Researcher: An aspartate on one of the target's helices sets its negative charge right beside a patch of small, nonpolar side chains. The target is an HTH MarR-type domain-containing protein from Actinomycetota, and the binder is a nanobody, numbered sequentially along the chain.

Target: MSQVDVDTSIGYALKRATSALRSAMDDCLRDLDITVSQYSSLELLAQKPGLSNAELARAVFVSRQATHQLLAGLTRDGLVEIEGAGRDQRLHVTTRGMERLGQASAAVASVEQVMIASLSTQEREVLHRNLVACAEALDGNQQS

Starting nanobody: EVQLVESGGGLVQAGGSLRLSCVASGIISSGSFMAWYRQPPGNERDWVATIYRDKSAYADSVKGRFTVSRDNAKNTLYLQMNSLEPEDTATYYCWDINRNIWGQGTLVTVSS

Structure prediction before any mutation:
Amino acid sequence: MSQVDVDTSIGYALKRATSALRSAMDDCLRDLDITVSQYSSLELLAQKPGLSNAELARAVFVSRQATHQLLAGLTRDGLVEIEGAGRDQRLHVTTRGMERLGQASAAVASVEQVMIASLSTQEREVLHRNLVACAEALDGNQQS
Amino acid sequence: EVQLVESGGGLVQAGGSLRLSCVASGIISSGSFMAWYRQPPGNERDWVATIYRDKSAYADSVKGRFTVSRDNAKNTLYLQMNSLEPEDTATYYCWDINRNIWGQGTLVTVSS
């Protein structure tokens, strides 16, 4: 007998929602020559200027190799620049990067609009709070 | 090069209906995000509706009264506006979100 009912499991619902969101994000960004990962990186750097490579990797990707490849592409395309050397390197979004982020952010906002269309304002607030709580419950360091 | 041309605006009495069209010069695919925005006189553009595949989303102020749809064979996006109110008076713009292209707008005036 199965221990988890896939029709009522919050975990399966999250997996389905994440997959659908990723597919819509891919569609949304297809013609803007930017990947979901690049968009996420630009958004984080714009909101938190001066992040290090390690800080960005934690926020977007776990793997150092994936982060290195992502940054190489962003730098090559002129969207991000690196200041400093070695461990003191800091990442900044360029003017071209900010323009690209603006276009992508508007498109991504449309994905959110569709995803939450059936939810009331209160339902959206509750959903957001509970998703954060679920993530924190499983984070290895989120005891307070 | 894709261009968007809106049409169907005009003067209508409160309670009336209008159907706006947005014709694209290039192909609109079902995987594209398309939207309607409106700009009331002296105000900023406000989101009205978005369509993606067979899904649509609406601003609370128009939900139940407006319907967005598209006809891919005609490369046309539509906005059916019912039960119009004076507060719906605005220039309506269509937006090809994927290409970040806006139309020139069509004016809708709703008289009381």

Modeller: That is the target's Asp27, near its Ala24 and Cys28. The site also takes in a helical stretch from Glu99 to Val114. All the structures and outcomes here are computed, and none is measured. Each design is compared with the best so far, the template.

Researcher: What does F33I do in CDR1?

Modeller: It is predicted to destabilize the complex. The binder's Phe33 rests against the target's Cys28, Ser110 and Val111. With isoleucine there is no reliable pose, perhaps because its branched shape fits that pocket poorly.

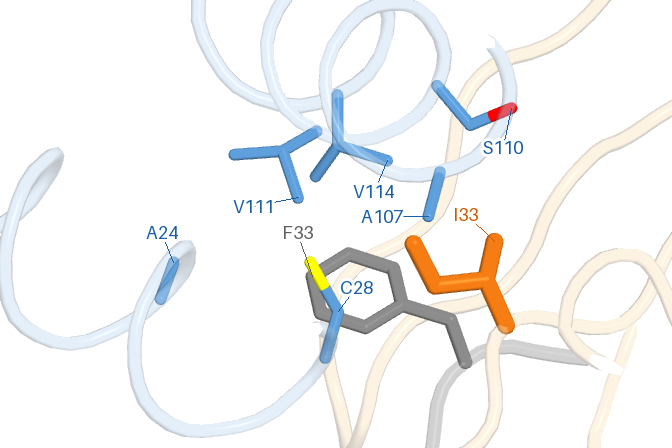
F33I near the target's Cys28, Ser110 and Val111, with the old side chain gray, the new one orange and target residues blue. Throughout, dashed lines are the polar contacts of just the one model drawn; a bond that most other predictions lack is treated as absent in the text.

Researcher: And R53Y in CDR2?

Modeller: No predicted change to speak of, so the template stays. Arginine forms a salt bridge with the target's Asp27, which tyrosine only grazes. That bridge seems dispensable here, though a new contact between the binder's Phe33 and the target's Ala24 may compensate.

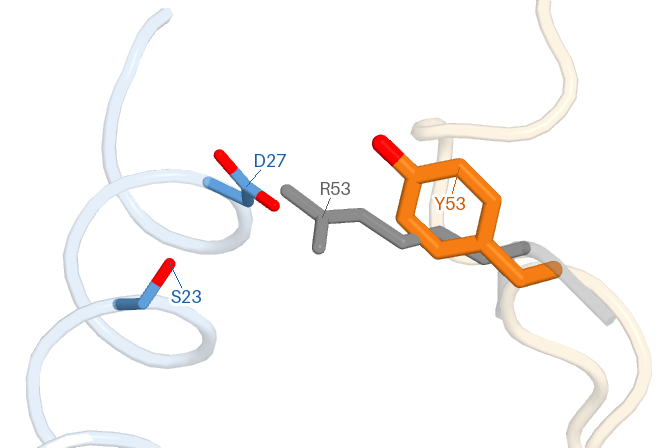
R53Y beside the target's Ser23 and Asp27.

Researcher: What about A57Y, also in CDR2?

Modeller: A large predicted loss. The alanine sits against the target's Gln113 and Val114, probably leaving too little room for a ring. The design has no dependable pose.

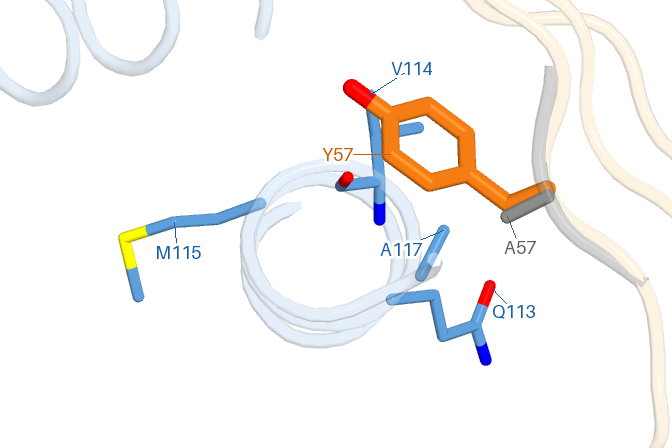
A57Y laid onto the template's pose, near the target's Gln113 and Val114.

Researcher: How does S32K fare in CDR1?

Modeller: It is predicted to stabilize the complex, and becomes the template. Serine has no lasting contact, whereas lysine reaches the target's Asp31 and forms a salt bridge. That attraction apparently outweighs the like charge of the target's Arg30 nearby.

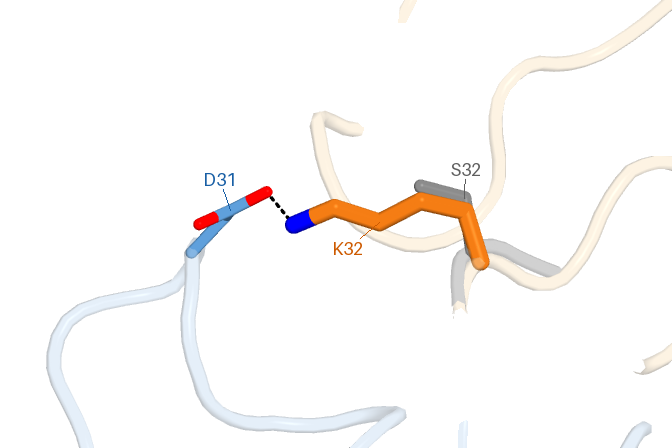
S32K with the target's Asp31.

Researcher: Suppose Y52E in CDR2 comes with N98Q in CDR3.

Modeller: The pair is predicted to destabilize the complex greatly, and no trustworthy pose emerges. In the template, Tyr52 lies against the target's Ala24 and hydrogen-bonds to Asp27, whose backbone also bonds to the binder's Asn98. Glutamate could repel that aspartate, but the swaps aren't separated.

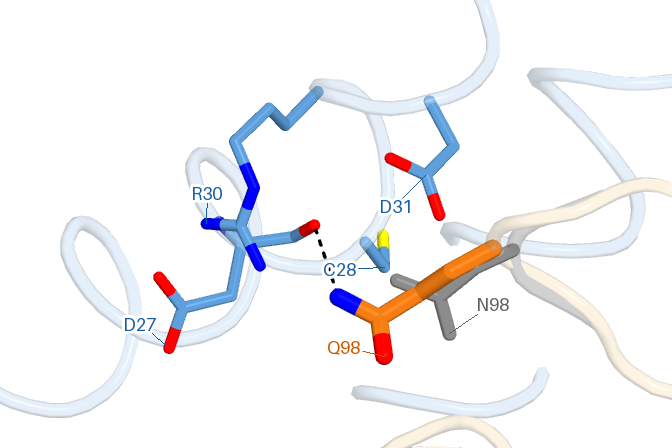
N98Q near the target's Asp27, Cys28, Arg30 and Asp31.

Researcher: What happens with F33N?

Modeller: A predicted loss. Asparagine trades the ring's nonpolar contacts for hydrogen bonds to the target's Ser110 and the backbone of Ala107. Meanwhile the binder's Lys32 shifts its bridge from Asp31 to Asp27, and its Asn98 loses the backbone bond. The new bonds don't seem to cover the cost.

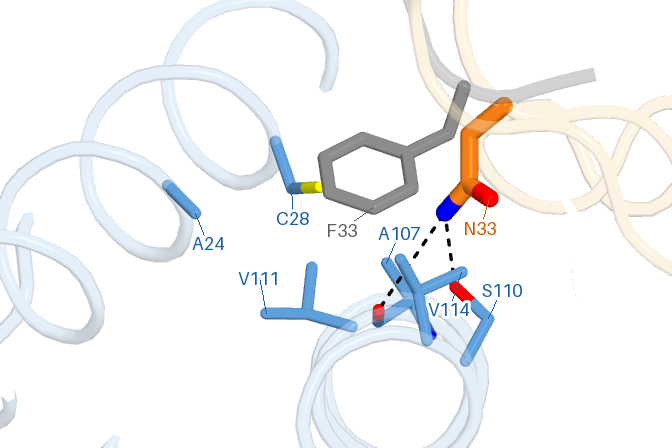
F33N among the target's Cys28, Ala107, Ser110 and Val111.

Researcher: And G31S, F33N and Y58E together?

Modeller: This is a predicted gain, and all three enter the template. Asn33 makes the same bonds, but now the binder's Lys32 bridges both of the target's aspartates, Asp27 and Asp31, and its Thr50 leaves Val114 to bond with Ser110. Neither Ser31 in CDR1 nor Glu58 in CDR2 holds a steady contact, so any help from them is presumably indirect.

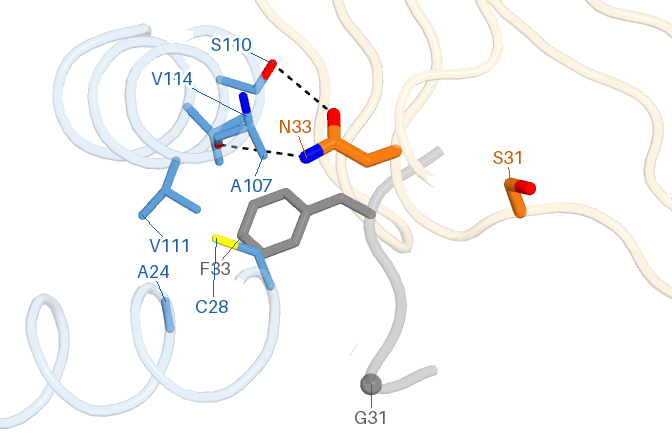
F33N and G31S, with target residues including Cys28, Ala107 and Ser110.

Researcher: What does N100I do in CDR3?

Modeller: The swap is predicted to destabilize the complex. Both side chains touch the target's Gln103, but the binder's Asn98 loses the backbone hydrogen bond it makes to that glutamine in the template. Isoleucine may unsettle the loop, despite some added nonpolar contacts elsewhere.

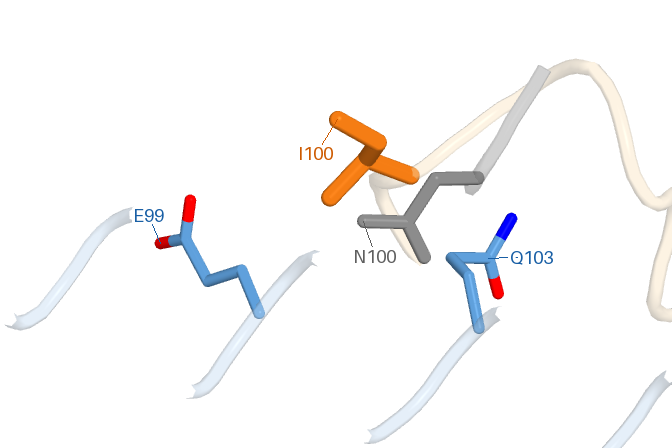
N100I beside the target's Glu99 and Gln103.

Researcher: How about Y52M?

Modeller: The predicted loss is large, with no reliable pose. Tyrosine covers the target's Ala24 and Val111 while hydrogen-bonding to Asp27. Methionine has neither the flat ring nor the hydroxyl, which probably explains it.

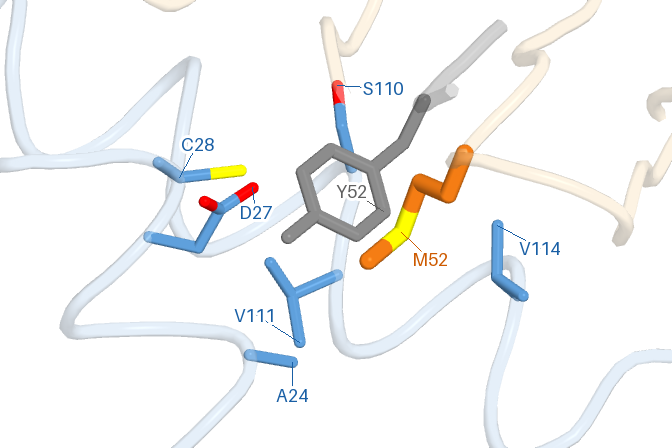
Y52M near the target's Ala24, Asp27 and Val111.

Researcher: What comes of K32L, S56T and N100D?

Modeller: They are predicted to destabilize the complex severely, leaving the pose uncertain. Leucine cannot keep lysine's bridges to the target's Asp27 and Asp31, a plausible cause. But the binder's Ser56, skimming Val114 and Ala117, and its Asn100, against Gln103, change too, so the blame can't be assigned.

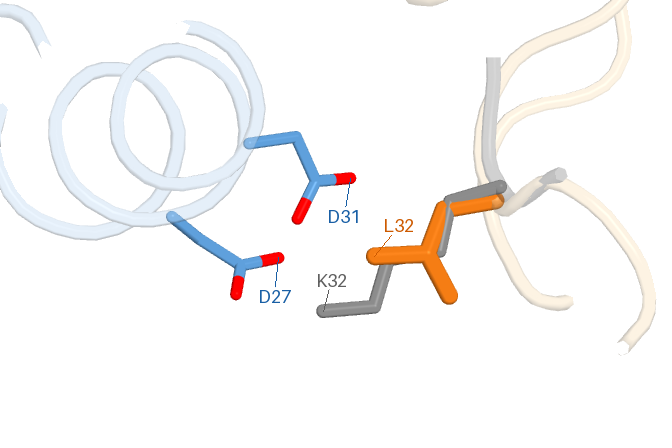
K32L facing the target's Asp27 and Asp31.

Researcher: And N33F, restoring the starting residue?

Modeller: A predicted loss. The ring regains the target's Cys28 and Val111, but asparagine's hydrogen bonds go, along with the binder's Lys32 bridge to Asp31 and its Thr50 bond to Ser110. So asparagine is favored with Ser31 and Glu58 in the binder, and phenylalanine without them.

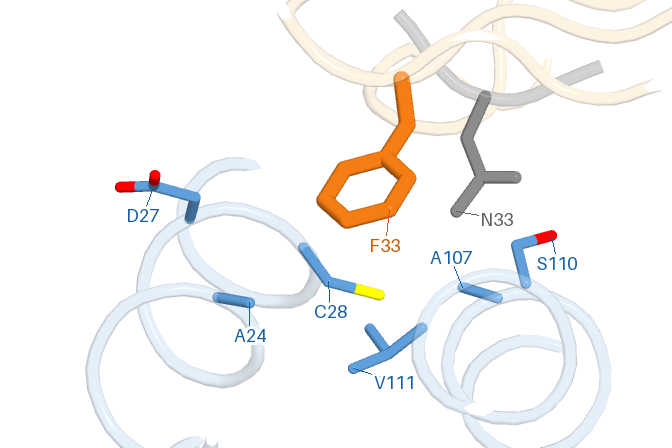
N33F among the target's Asp27, Cys28, Ser110 and Val111.

Researcher: What about N33Y, Y52L and A57I?

Modeller: Together they are predicted to destabilize the complex. Tyr33 bonds to the target's Asp31 instead of Ala107 and Ser110, while Leu52 and Ile57 gather around its Ser110 and Val114. The target's Asp27 loses its bonds to the binder's positions 32, 52 and 53, which may outweigh the added nonpolar contact.

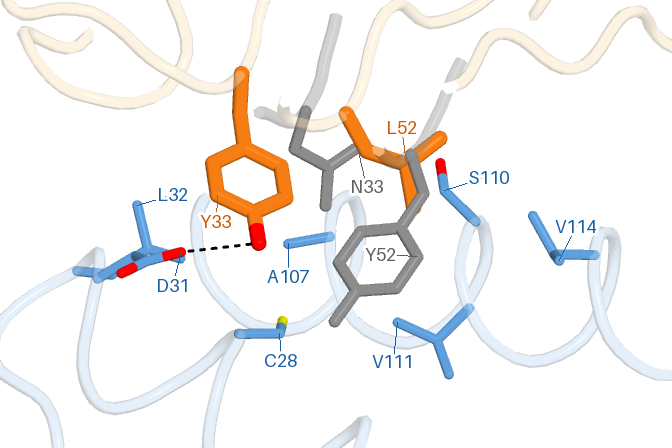
Y52L and N33Y near the target's Asp31, Ser110, Val111 and Val114.

Researcher: And Y52R with W95I and N100S?

Modeller: A heavy predicted loss, without a credible pose. Arginine might pair with the target's Asp27, but the design gives up the tyrosine ring over Ala24 and Val111 and CDR3's tryptophan over Ala106. It also shortens the side chain against the target's Gln103. Any of these could contribute.

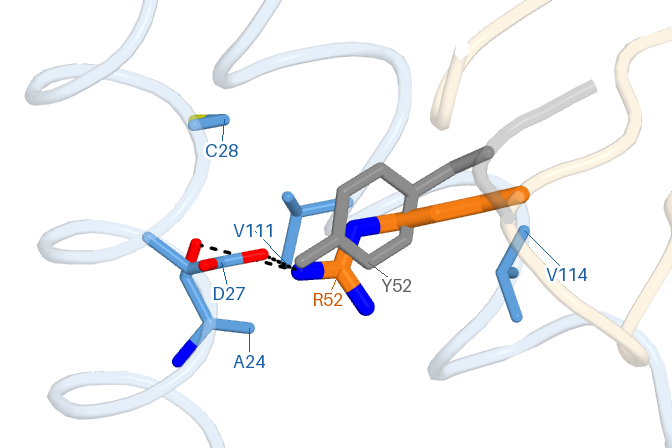
Y52R near the target's Ala24, Asp27 and Val111.

Researcher: How do S56W and N98V fare?

Modeller: They are predicted to stabilize the complex, and both join the template. Valine keeps the backbone bond to the target's Gln103 and adds contact with Asp31. Tryptophan, like serine, only brushes the target's Val114 and Ala117. The contacts point toward valine, though neither swap appears alone.

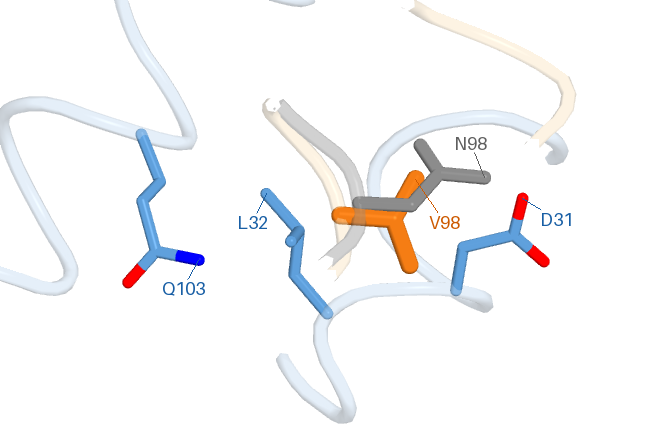
N98V with the target's Asp31, Leu32 and Gln103.

Researcher: What about T50S in CDR2, with Y52E and V98L?

Modeller: The result is a large predicted loss. Serine loses threonine's hydrogen bond to the target's Ser110, and glutamate puts a negative charge by Asp27, where tyrosine donated a bond. Leucine reaches further, to the target's Leu32, but any benefit seems swamped.

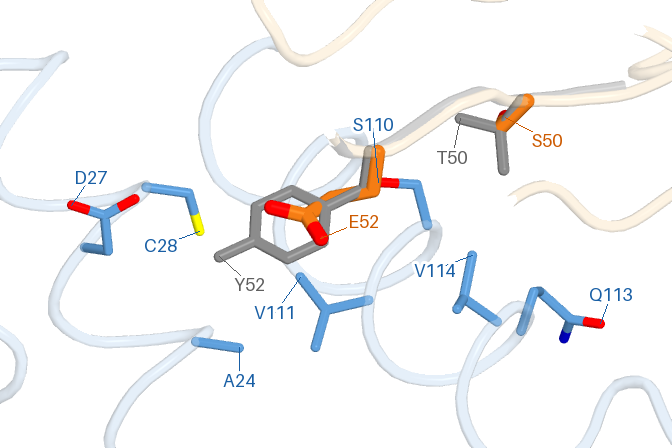
Y52E and T50S near the target's Asp27, Ser110 and Val111.

Researcher: And T50H with V98Y?

Modeller: This design is predicted to destabilize the complex sharply. Histidine touches the target's Ser110 without threonine's hydrogen bond. Tyrosine extends to the target's Leu32, while the binder's Lys32 lies less snugly against Asp31. The missing bond or the extra bulk could be responsible.

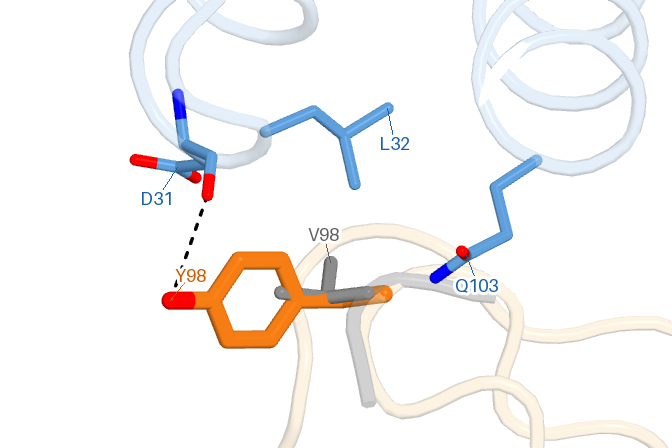
V98Y with the target's Asp31, Leu32 and Gln103.

Researcher: What do W56V and N100S do?

Modeller: They bring a large predicted loss. Valine still skims the target's Val114 and Ala117, and serine still meets Gln103. Elsewhere the binder's Thr50 loses its bond to Ser110, and its Asn33 slips off Ala107, but the contacts don't fully explain so big a drop.

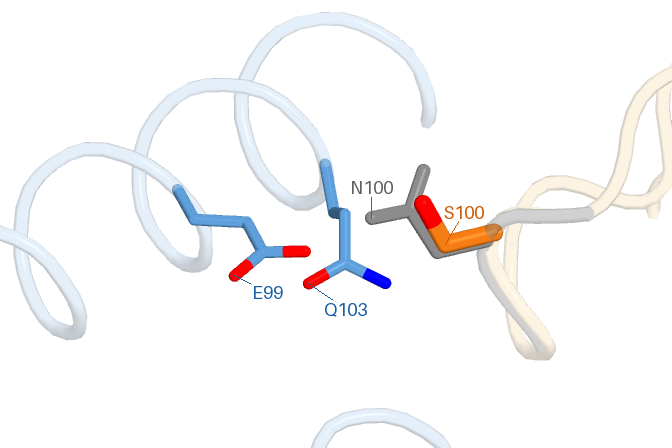
N100S beside the target's Glu99 and Gln103.

Researcher: And W56M?

Modeller: The prediction is essentially unchanged, and the template stays. Methionine grazes the target's Val114 and Ala117 as tryptophan does, so this position doesn't appear to need a ring.

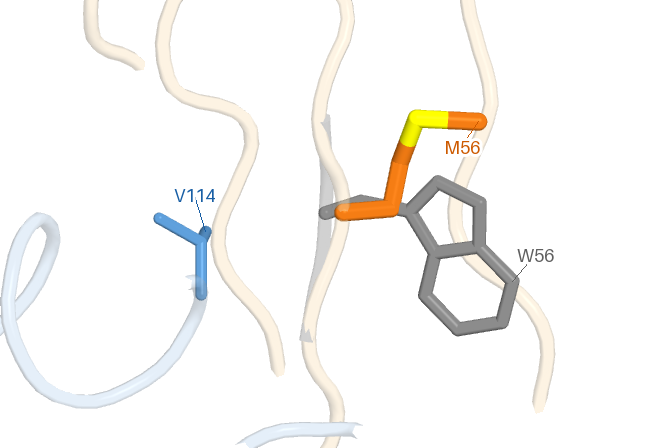
W56M near the target's Val114.

Researcher: Which design is best overall?

Modeller: The one carrying G31S, S32K, F33N, S56W, Y58E and N98V. It is a large predicted gain over the start, with a confidently modelled interface.

Final nanobody: EVQLVESGGGLVQAGGSLRLSCVASGIISSSKNMAWYRQPPGNERDWVATIYRDKWAEADSVKGRFTVSRDNAKNTLYLQMNSLEPEDTATYYCWDIVRNIWGQGTLVTVSS

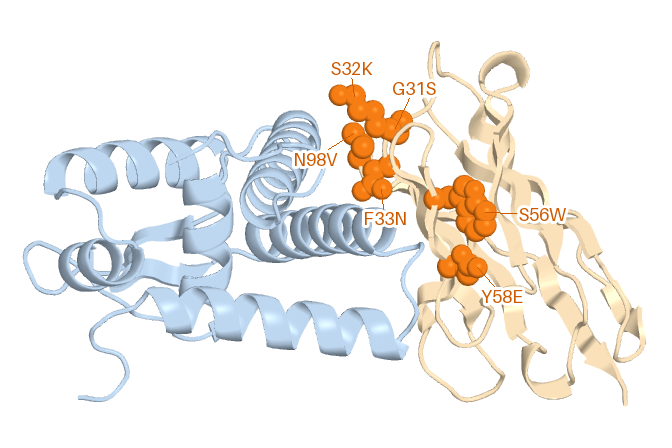
The whole final complex, target pale blue and binder pale orange, with side chains that differ from the start as orange spheres.

Researcher: So what does this target want from a binder?

Modeller: The predictions favor lysine at binder position 32, bridging the target's Asp27 and Asp31, and tyrosine at 52, covering Ala24 and Val111 while bonding to Asp27. Every design lacking that tyrosine is a predicted loss. The target's Ser110 suits small hydrogen-bonding partners, Thr50 and Asn33, though asparagine is favored only alongside the binder's Ser31 and Glu58.

In CDR3, the favored set is Trp95 and Ile97 against the target's Ala106, Val98 against Asp31, and Asn100 against Gln103, with the loop's backbone bonds to that glutamine intact. Binder positions 53 and 56 allow some variation. The predictions argue against a bulky ring at 57, isoleucine at 33 or 100 and, less certainly, an acidic side chain at 52 facing the target's Asp27.